Scientist: The target is pyridoxamine 5-phosphate oxidase from Microbacteriaceae, or possibly one domain of it: MNAAIRAASPDTSVLTGPDCWELLRGADLARLAVVTPDGADILPVNYVVDAETLVFRTAPGQKLRELTAEPRVALEVDGVMGSMRWSVVVRGVAHRLDRDDEIEASGVLALVPANPAPKHNFVRVEPGRVSGRRFPTQR

The starting nanobody, numbered sequentially along its chain, is: QVQLQESGGGLVQPGGSLRLSCAASGSDFIFRYMGWYRQAPGKQRELVAAILRSGLAFYADSVKGRFTISRDNAKNTVYLQMNSLKPEDTAVYYCTASRGNNLSAYWGQGTQVTVSS

The predicted pose of the binder on its target:
């Protein structure tokens, strides 16, 4: 009786911090979760990794104000490699980059056209917790 | 300028083993991703295994438990140990390497692996 029930086990494993950062450095699209007065919101952002932070750009306006008002955010990045899917979640605190030298040093300008006009805001997420999992894409 | 050179392919009997190697030359950086794809005649190219700079490895279901990918970052070289080979593993095996985000992957010329009685 019990043998058939016990034939399957989860094919998940917890990724180490270094593995999470290697996966983050190899990707470029995150889903950013923010808290707004109307509840939670999710939007796609292109990002770069600078040391152990993530940096992305956002348009001026409401989204920047929402991040300033509630800077605790999460980013999720995922992908497929072979028969495995992976997912990394970064929980952290967002802040606007104000200085041109800081923006340039972050590498985030690679996300904009050559010779960009500074009509965009740049945001750094300082991570508090990074966690990741890998699991099979199918049986 | 970057070149990937595979070696270690050949003819082997079912149940046998081969070890593929791929050395990258012409770069002064360590690739973020290195891996192996294979293509059998009339089939689409498929990922066999990939390995990150940290050593984290990913495998296709069809090879899991039989193949082991590894890398030597100092030599910019990736290896594929292929055990318990089956006729279905017959293909041209291609080495690939990438620096990561927004960068094209580099590809080797391929090495033939034939598993036949």
């Amino acid at each position: 009786m019990n043998a058939a029930i016990r034939a399957a086990s989860p094919d998940t494993s917890v990724l180490t911090g270094p593995d999470c950062w290697e996966l983050l450095r190899g990707a470029d699209l995150a889903r950013l979760a923010v808290v707004t007065p109307d509840g939670a919101d999710i939007l796609p952002v292109n990002y770069v990794v600078d040391a152990e932070t993530l940096v992305f750009r956002t348009a001026p306006g409401q989204k920047l104000r929402e991040l300033t008002a509630e800077p605790r955010v999460a980013l999720e990045v995922d992908g497929v490699m072979g028969s495995m899917r992976w997912s990394v979640v970064v929980r952290g605190v967002a802040h606007r980059l104000d200085r041109d030298d800081e923006i340039e040093a972050s590498g985030v300008l690679a996300l904009v056209p050559a010779n960009p006009a500074p009509k965009h805001n740049f945001v750094r997420v300082e991570p508090g917790r990074v966690s990741g999992r890998r699991f099979p894409t199918q049986r | 300028q970057v070149q990937l050179q595979e070696s270690g392919g050949g003819l082997v009997q079912p149940g046998g083993s081969l070890r593929l190697s791929c050395a990258a030359s012409g770069s002064d950086f360590i690739f973020r991703y290195m891996g192996w794809y294979r293509q059998a005649p009339g089939k689409q190219r498929e990922l066999v295994a990939a390995i990150l700079r940290s050593g984290l490895a990913f495998y296709a279901d069809s090879v899991k438990g039989r193949f082991t990918i590894s890398r030597d970052n100092a030599k910019n070289t990736v290896y594929l140990q292929m055990n318990s080979l089956k006729p279905e593993d017959t293909a041209v095996y291609y080495c690939t390497a990438s620096r990561g985000n927004n960068l094209s992957a580099y590809w080797g010329q391929g090495t033939q692996v034939t598993v036949s009685s």

Colleague: Every structure and every effect on binding here comes from computation, not experiment.

Scientist: Tell me whether the first trial, L52V with F58I in the binder's CDR2, affects how it binds the target.

Colleague: It seems to: predicted binding weakens. Both mutations put smaller, beta-branched side chains at hydrophobic positions. Neither the starting design nor the variant has a reliable placement on the target, so contacts can't explain the drop. The starting design remains the current lead.

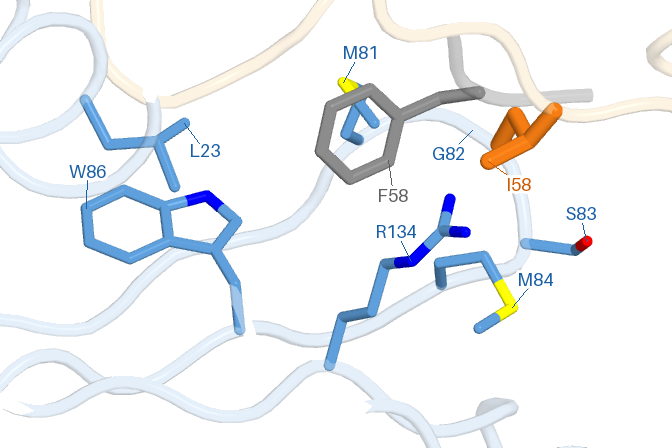
F58I near target M81, M84 and W86, with the old side chain gray, the new one orange and target residues blue. Throughout, dashed lines are the polar contacts of just the one model drawn; only those that persist from model to model count as bonds in the text.

Scientist: Is binding enhanced by L52R alone?

Colleague: No, it is predicted to be diminished. A long, positive side chain replaces the CDR2 leucine, but the binding mode is still uncertain, so the cause is unclear. The mutation is dropped.

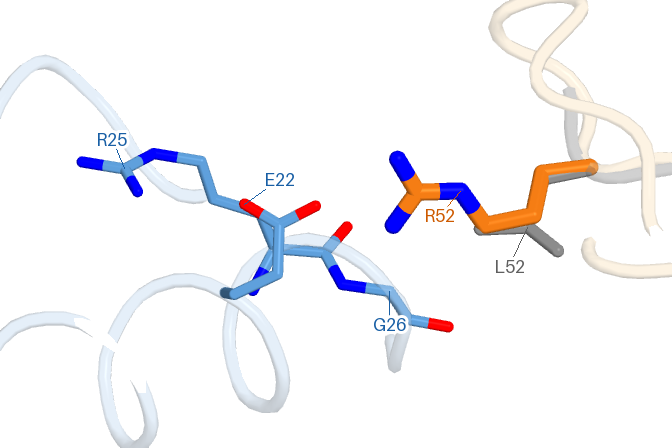
L52R near target E22, R25 and G26, with the old binder overlaid on the new pose.

Scientist: True or false: compared with the current lead, L56Y with A57L changes binding very little.

Colleague: False; modelled binding deteriorates, and neither is kept. These CDR2 neighbours both grow bulkier, with no trustworthy contacts before or after to show why that matters.

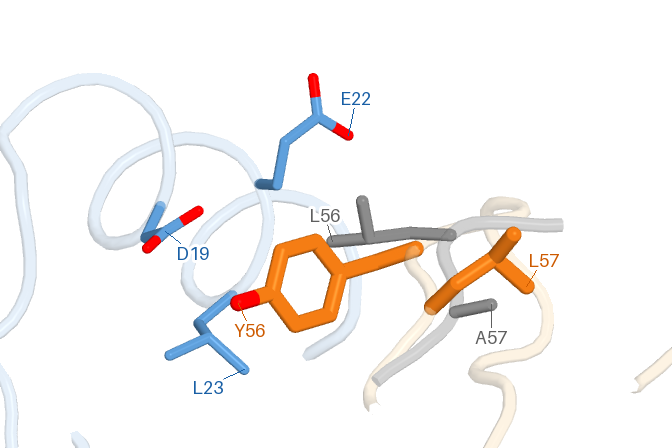
L56Y and A57L near target D19, E22 and L23, with the old binder overlaid on the new pose.

Scientist: Would one anticipate R53W with Y59E to bind less well than the current lead?

Colleague: Yes, weaker binding is expected, so the pair is set aside. CDR2 loses a positive charge and gains a negative one, while the complex stays too uncertain to interpret.

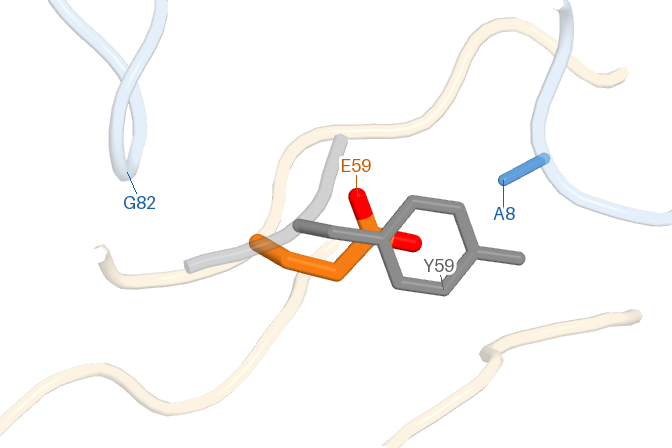
Y59E near target A8 and G82.

Scientist: Would you be able to tell me whether L52K with S54K damages the interface?

Colleague: Yes, binding likely suffers in the prediction. The lysines make CDR2 more positive without producing a dependable pose, and both are discarded.

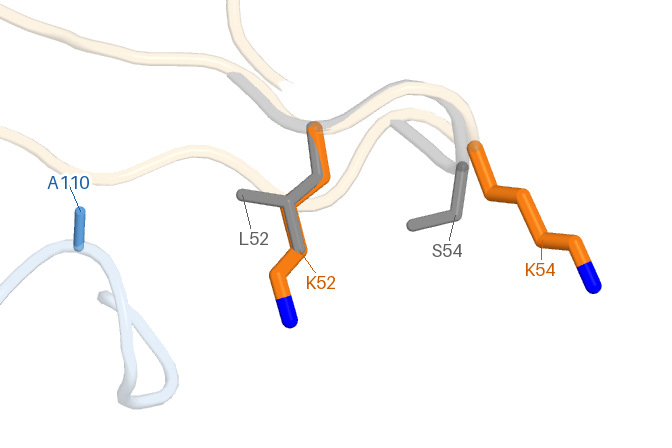
L52K and S54K with target A110, the old binder overlaid on the new pose.

Scientist: Tell me plainly whether L56F with Y59R helps or harms binding.

Colleague: Harms, as modelled, so neither stays. CDR2 gains a ring at 56 and trades one for a positive charge at 59. Again, there are no credible contacts to compare.

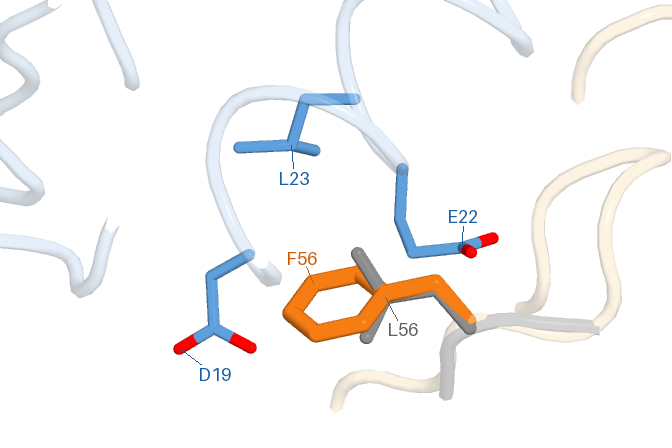
L56F near target D19, E22 and L23, with the old binder overlaid on the new pose.

Scientist: Tell me whether Y59E on its own affects binding.

Colleague: It seems to: computed binding weakens. This CDR2 swap is therefore unfavorable even without R53W, though the unresolved pose offers no reason. The starting design is still the current lead.

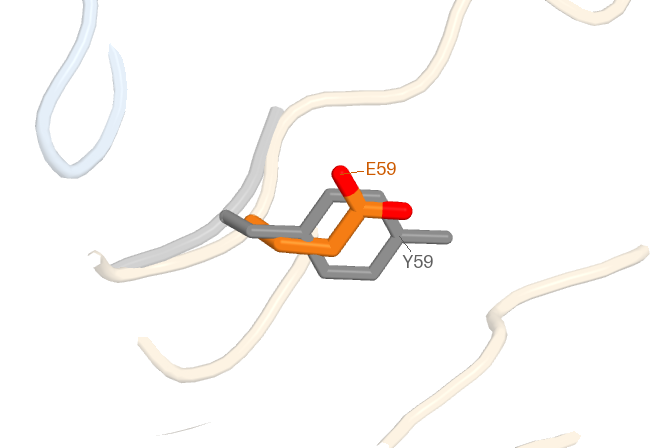
Y59E, with no target residue close enough to be drawn.

Scientist: Is binding enhanced by Y33V in CDR1 with S54R in CDR2?

Colleague: Yes, predicted binding is greatly enhanced, and this becomes the current lead. The binder now settles into a well-defined position, with its V33 against target M81 and its R54 against target P18. Valine suits methionine's nonpolar side chain, and arginine's hydrocarbon stem can lie along a proline ring. Removing the bulky tyrosine may let the binder approach more closely, but the mutations arrive together, so neither can take the credit.

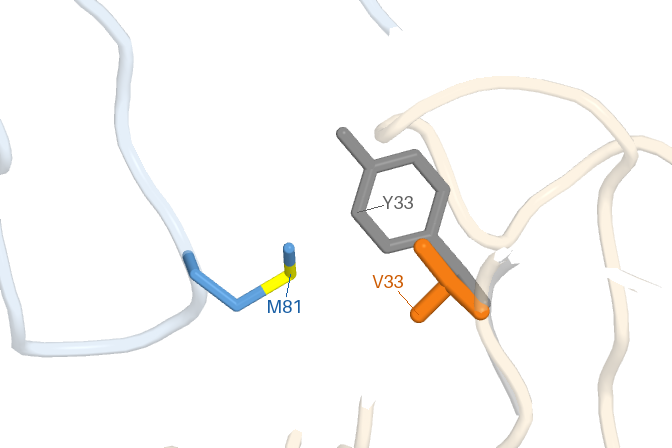
Y33V beside target M81, with the old binder overlaid on the new pose.

Scientist: True or false: compared with the current lead, F58D in CDR2 changes binding very little.

Colleague: True, according to the prediction, although the chemistry changes considerably. The binder's F58 rests against target M81, M84, W86 and R134. Aspartate still touches M84, hydrogen-bonds to S83 and to the backbone of S83 and M84, and forms a salt bridge with R134.

The pose shifts too. Binder R32 loses its salt bridge to target E22 and gains a hydrogen bond to the backbone of target R25, while binder L52 replaces L47 and A50 against target M81. The gains plausibly offset the losses, and the current lead keeps F58.

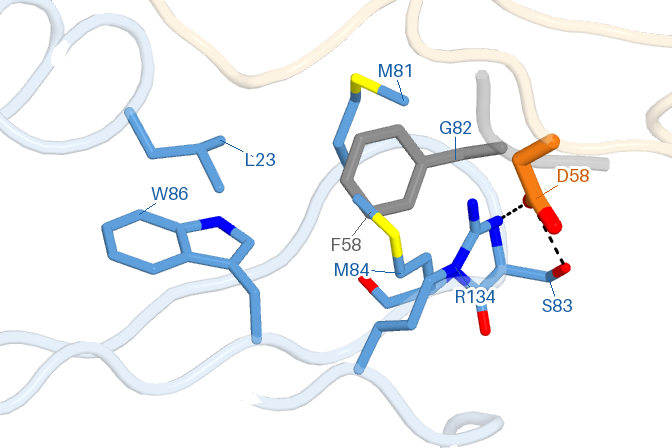
F58D among target M81, S83, M84, W86 and R134.

Scientist: Would one anticipate R54T to bind less well than the current lead?

Colleague: No; one would expect better binding, and T54 is carried forward. At this CDR2 position, arginine leans on target P18. Threonine instead hydrogen-bonds to target D19 and fits against D19 and E22, while binder R53 gains close contact with E22. Binder R32 leaves target G26 and binder L56 leaves target L23, evidently at a tolerable cost. Arginine might seem the natural partner for this acidic helix, but a short, well-placed hydroxyl appears to serve better here.

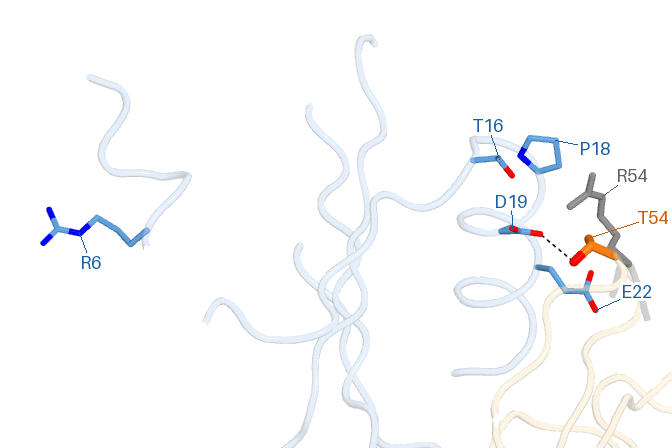
R54T beside target P18, D19 and E22.

Scientist: Would you be able to tell me whether R53G with F58I, both in CDR2, damages the interface?

Colleague: Yes, binding is predicted to suffer, and the current lead stands. Binder R53 lies against target E22 and forms a salt bridge with it, whereas glycine makes no lasting contact. I58 touches target M81 and M84, just as F58 does.

Elsewhere, binder L52 moves from target E22 to M81, binder N101 reaches M81 as A50 leaves it, and binder L56 meets target M84. The lost salt bridge is a plausible cause, but this trial doesn't separate the mutations.

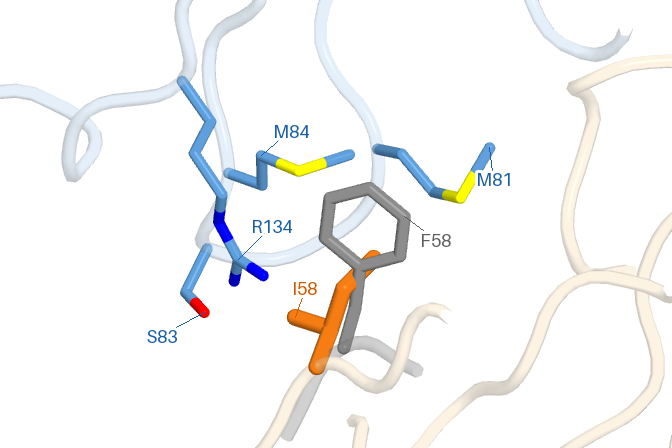
F58I near target M81, S83, M84 and R134.

Scientist: Tell me plainly whether R32K in CDR1 with L56R in CDR2 helps or harms binding.

Colleague: Harms, and severely in the prediction; both are dropped. In the current lead, binder R32 forms a salt bridge with target E22 and lies against R25, while binder L56 nestles among target L15, D19 and R134. The variant no longer docks convincingly. Lysine keeps the charge but may lack arginine's reach, and arginine at 56 would bring a positive charge near target R134. Either could be responsible.

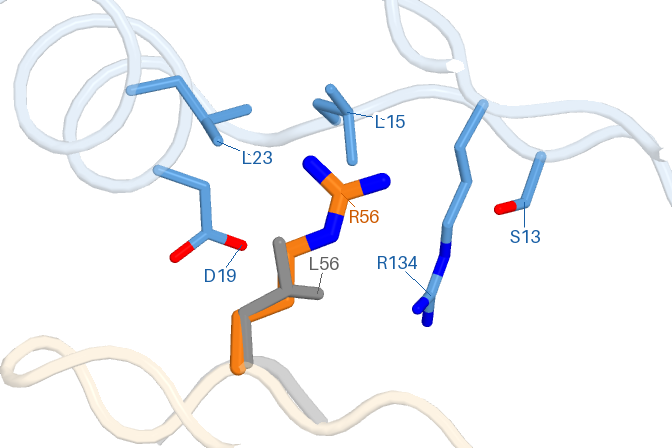
L56R near target L15, D19 and R134, with the variant overlaid on the earlier design's pose.

Scientist: Tell me whether R32E in CDR1 with F58E in CDR2 affects binding.

Colleague: It seems to: modelled binding weakens sharply, so the current lead is unchanged. The well-defined pose disappears. Glutamate at binder 32 would face target E22 with a like charge, turning a salt bridge into repulsion. Binder 58 also gives up the ring that touches target M81 and M84. Since aspartate is tolerated there earlier, I suspect the charge reversal at 32 more, though that is an inference.

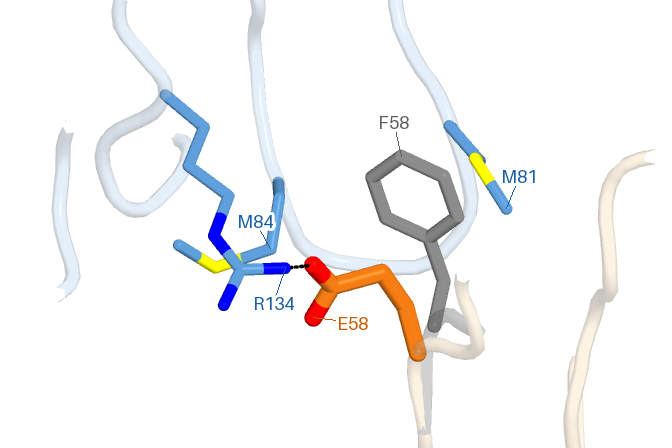
F58E near target M81, M84 and R134.

Scientist: Is binding enhanced by N101V with S104G in CDR3?

Colleague: Yes, enhanced in the prediction, and this is the new current lead. Binder N101 hydrogen-bonds to the backbone of target L23, touches target G26 and makes a backbone-to-backbone hydrogen bond with it. Valine gives up the L23 bond, keeps the G26 interactions, and adds contact with target A27 and W86, a nonpolar setting that should suit it.

Binder 104 has no persistent target contact either way, but glycine could alter the loop, so the credit can't be assigned. Meanwhile, binder R32 closes on target E22 and G26, binder G55 gains a backbone hydrogen bond with target S9, and binder V33 leaves target M81.

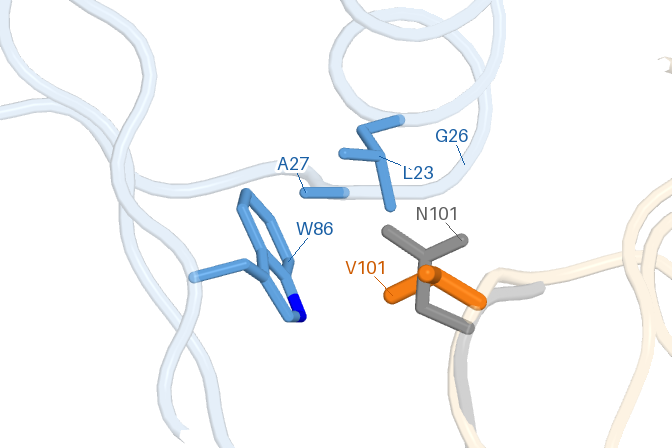
N101V near target L23, G26, A27 and W86, with the old binder overlaid on the new pose.

Scientist: True or false: compared with the current lead, F31I in CDR1 with F58D in CDR2 changes binding very little.

Colleague: False; predicted binding deteriorates, and neither is kept. Binder 31 makes no consistent target contact with either side chain. At binder 58, aspartate hydrogen-bonds to target S83 and still touches M84, but loses the ring's contacts with M81 and W86. This time it has no salt bridge to target R134.

The pose shifts, breaking the bond between binder G55 and target S9 and pulling binder R32 off target G26 and binder L47 off target M81. Binder L52, L56 and V101 gain contacts, apparently too little to compensate. F58D may cost more in this background, or F31I may act indirectly.

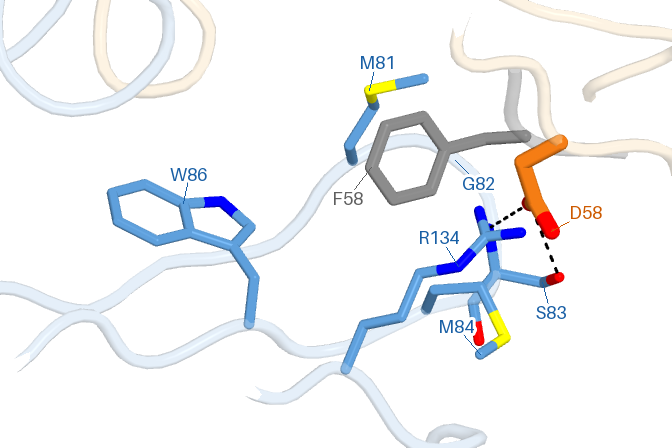
F58D among target M81, S83, M84 and W86.

Scientist: Which design is best overall?

Colleague: The one carrying Y33V, S54T, N101V and S104G, which has a confidently modelled interface and is predicted to bind far better than the start: QVQLQESGGGLVQPGGSLRLSCAASGSDFIFRVMGWYRQAPGKQRELVAAILRTGLAFYADSVKGRFTISRDNAKNTVYLQMNSLKPEDTAVYYCTASRGVNLGAYWGQGTQVTVSS

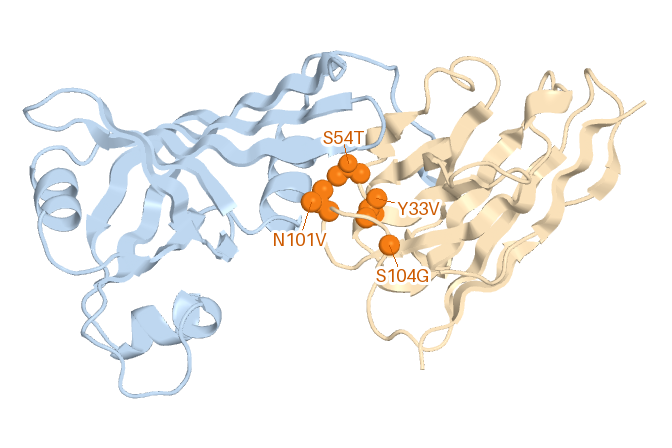
The final complex, with the target pale blue, the binder pale orange and side chains that differ from the start as orange spheres.

Scientist: What does this target want from a binder?

Colleague: Along the target's acidic helix, the predictions favor arginines at binder 32 and 53 pairing with E22, threonine at 54 bonding to D19, and leucines at 52 and 56 against L23 and L15, respectively. Around target M81, M84 and W86, they favor nonpolar side chains: binder L47, A50, F58 and V101. Valine at 33 accompanies the large gain, although its direct contact doesn't last.

Backbone hydrogen bonds link binder G55, A57, R71 and V101 to target S9, R134, R6 and G26, respectively. The binder's framework also contributes, with K64 forming a salt bridge to target D11 and D72 hydrogen-bonding to target N2.

The predictions argue against removing or reversing the positive charges facing target E22, or putting arginine at binder 56, though that evidence comes from paired mutations. Aspartate at 58 at best breaks even, and L52R and Y59E each lower predicted binding in the starting design. Overall, they favor charges with a specific partner and a close nonpolar fit beside them.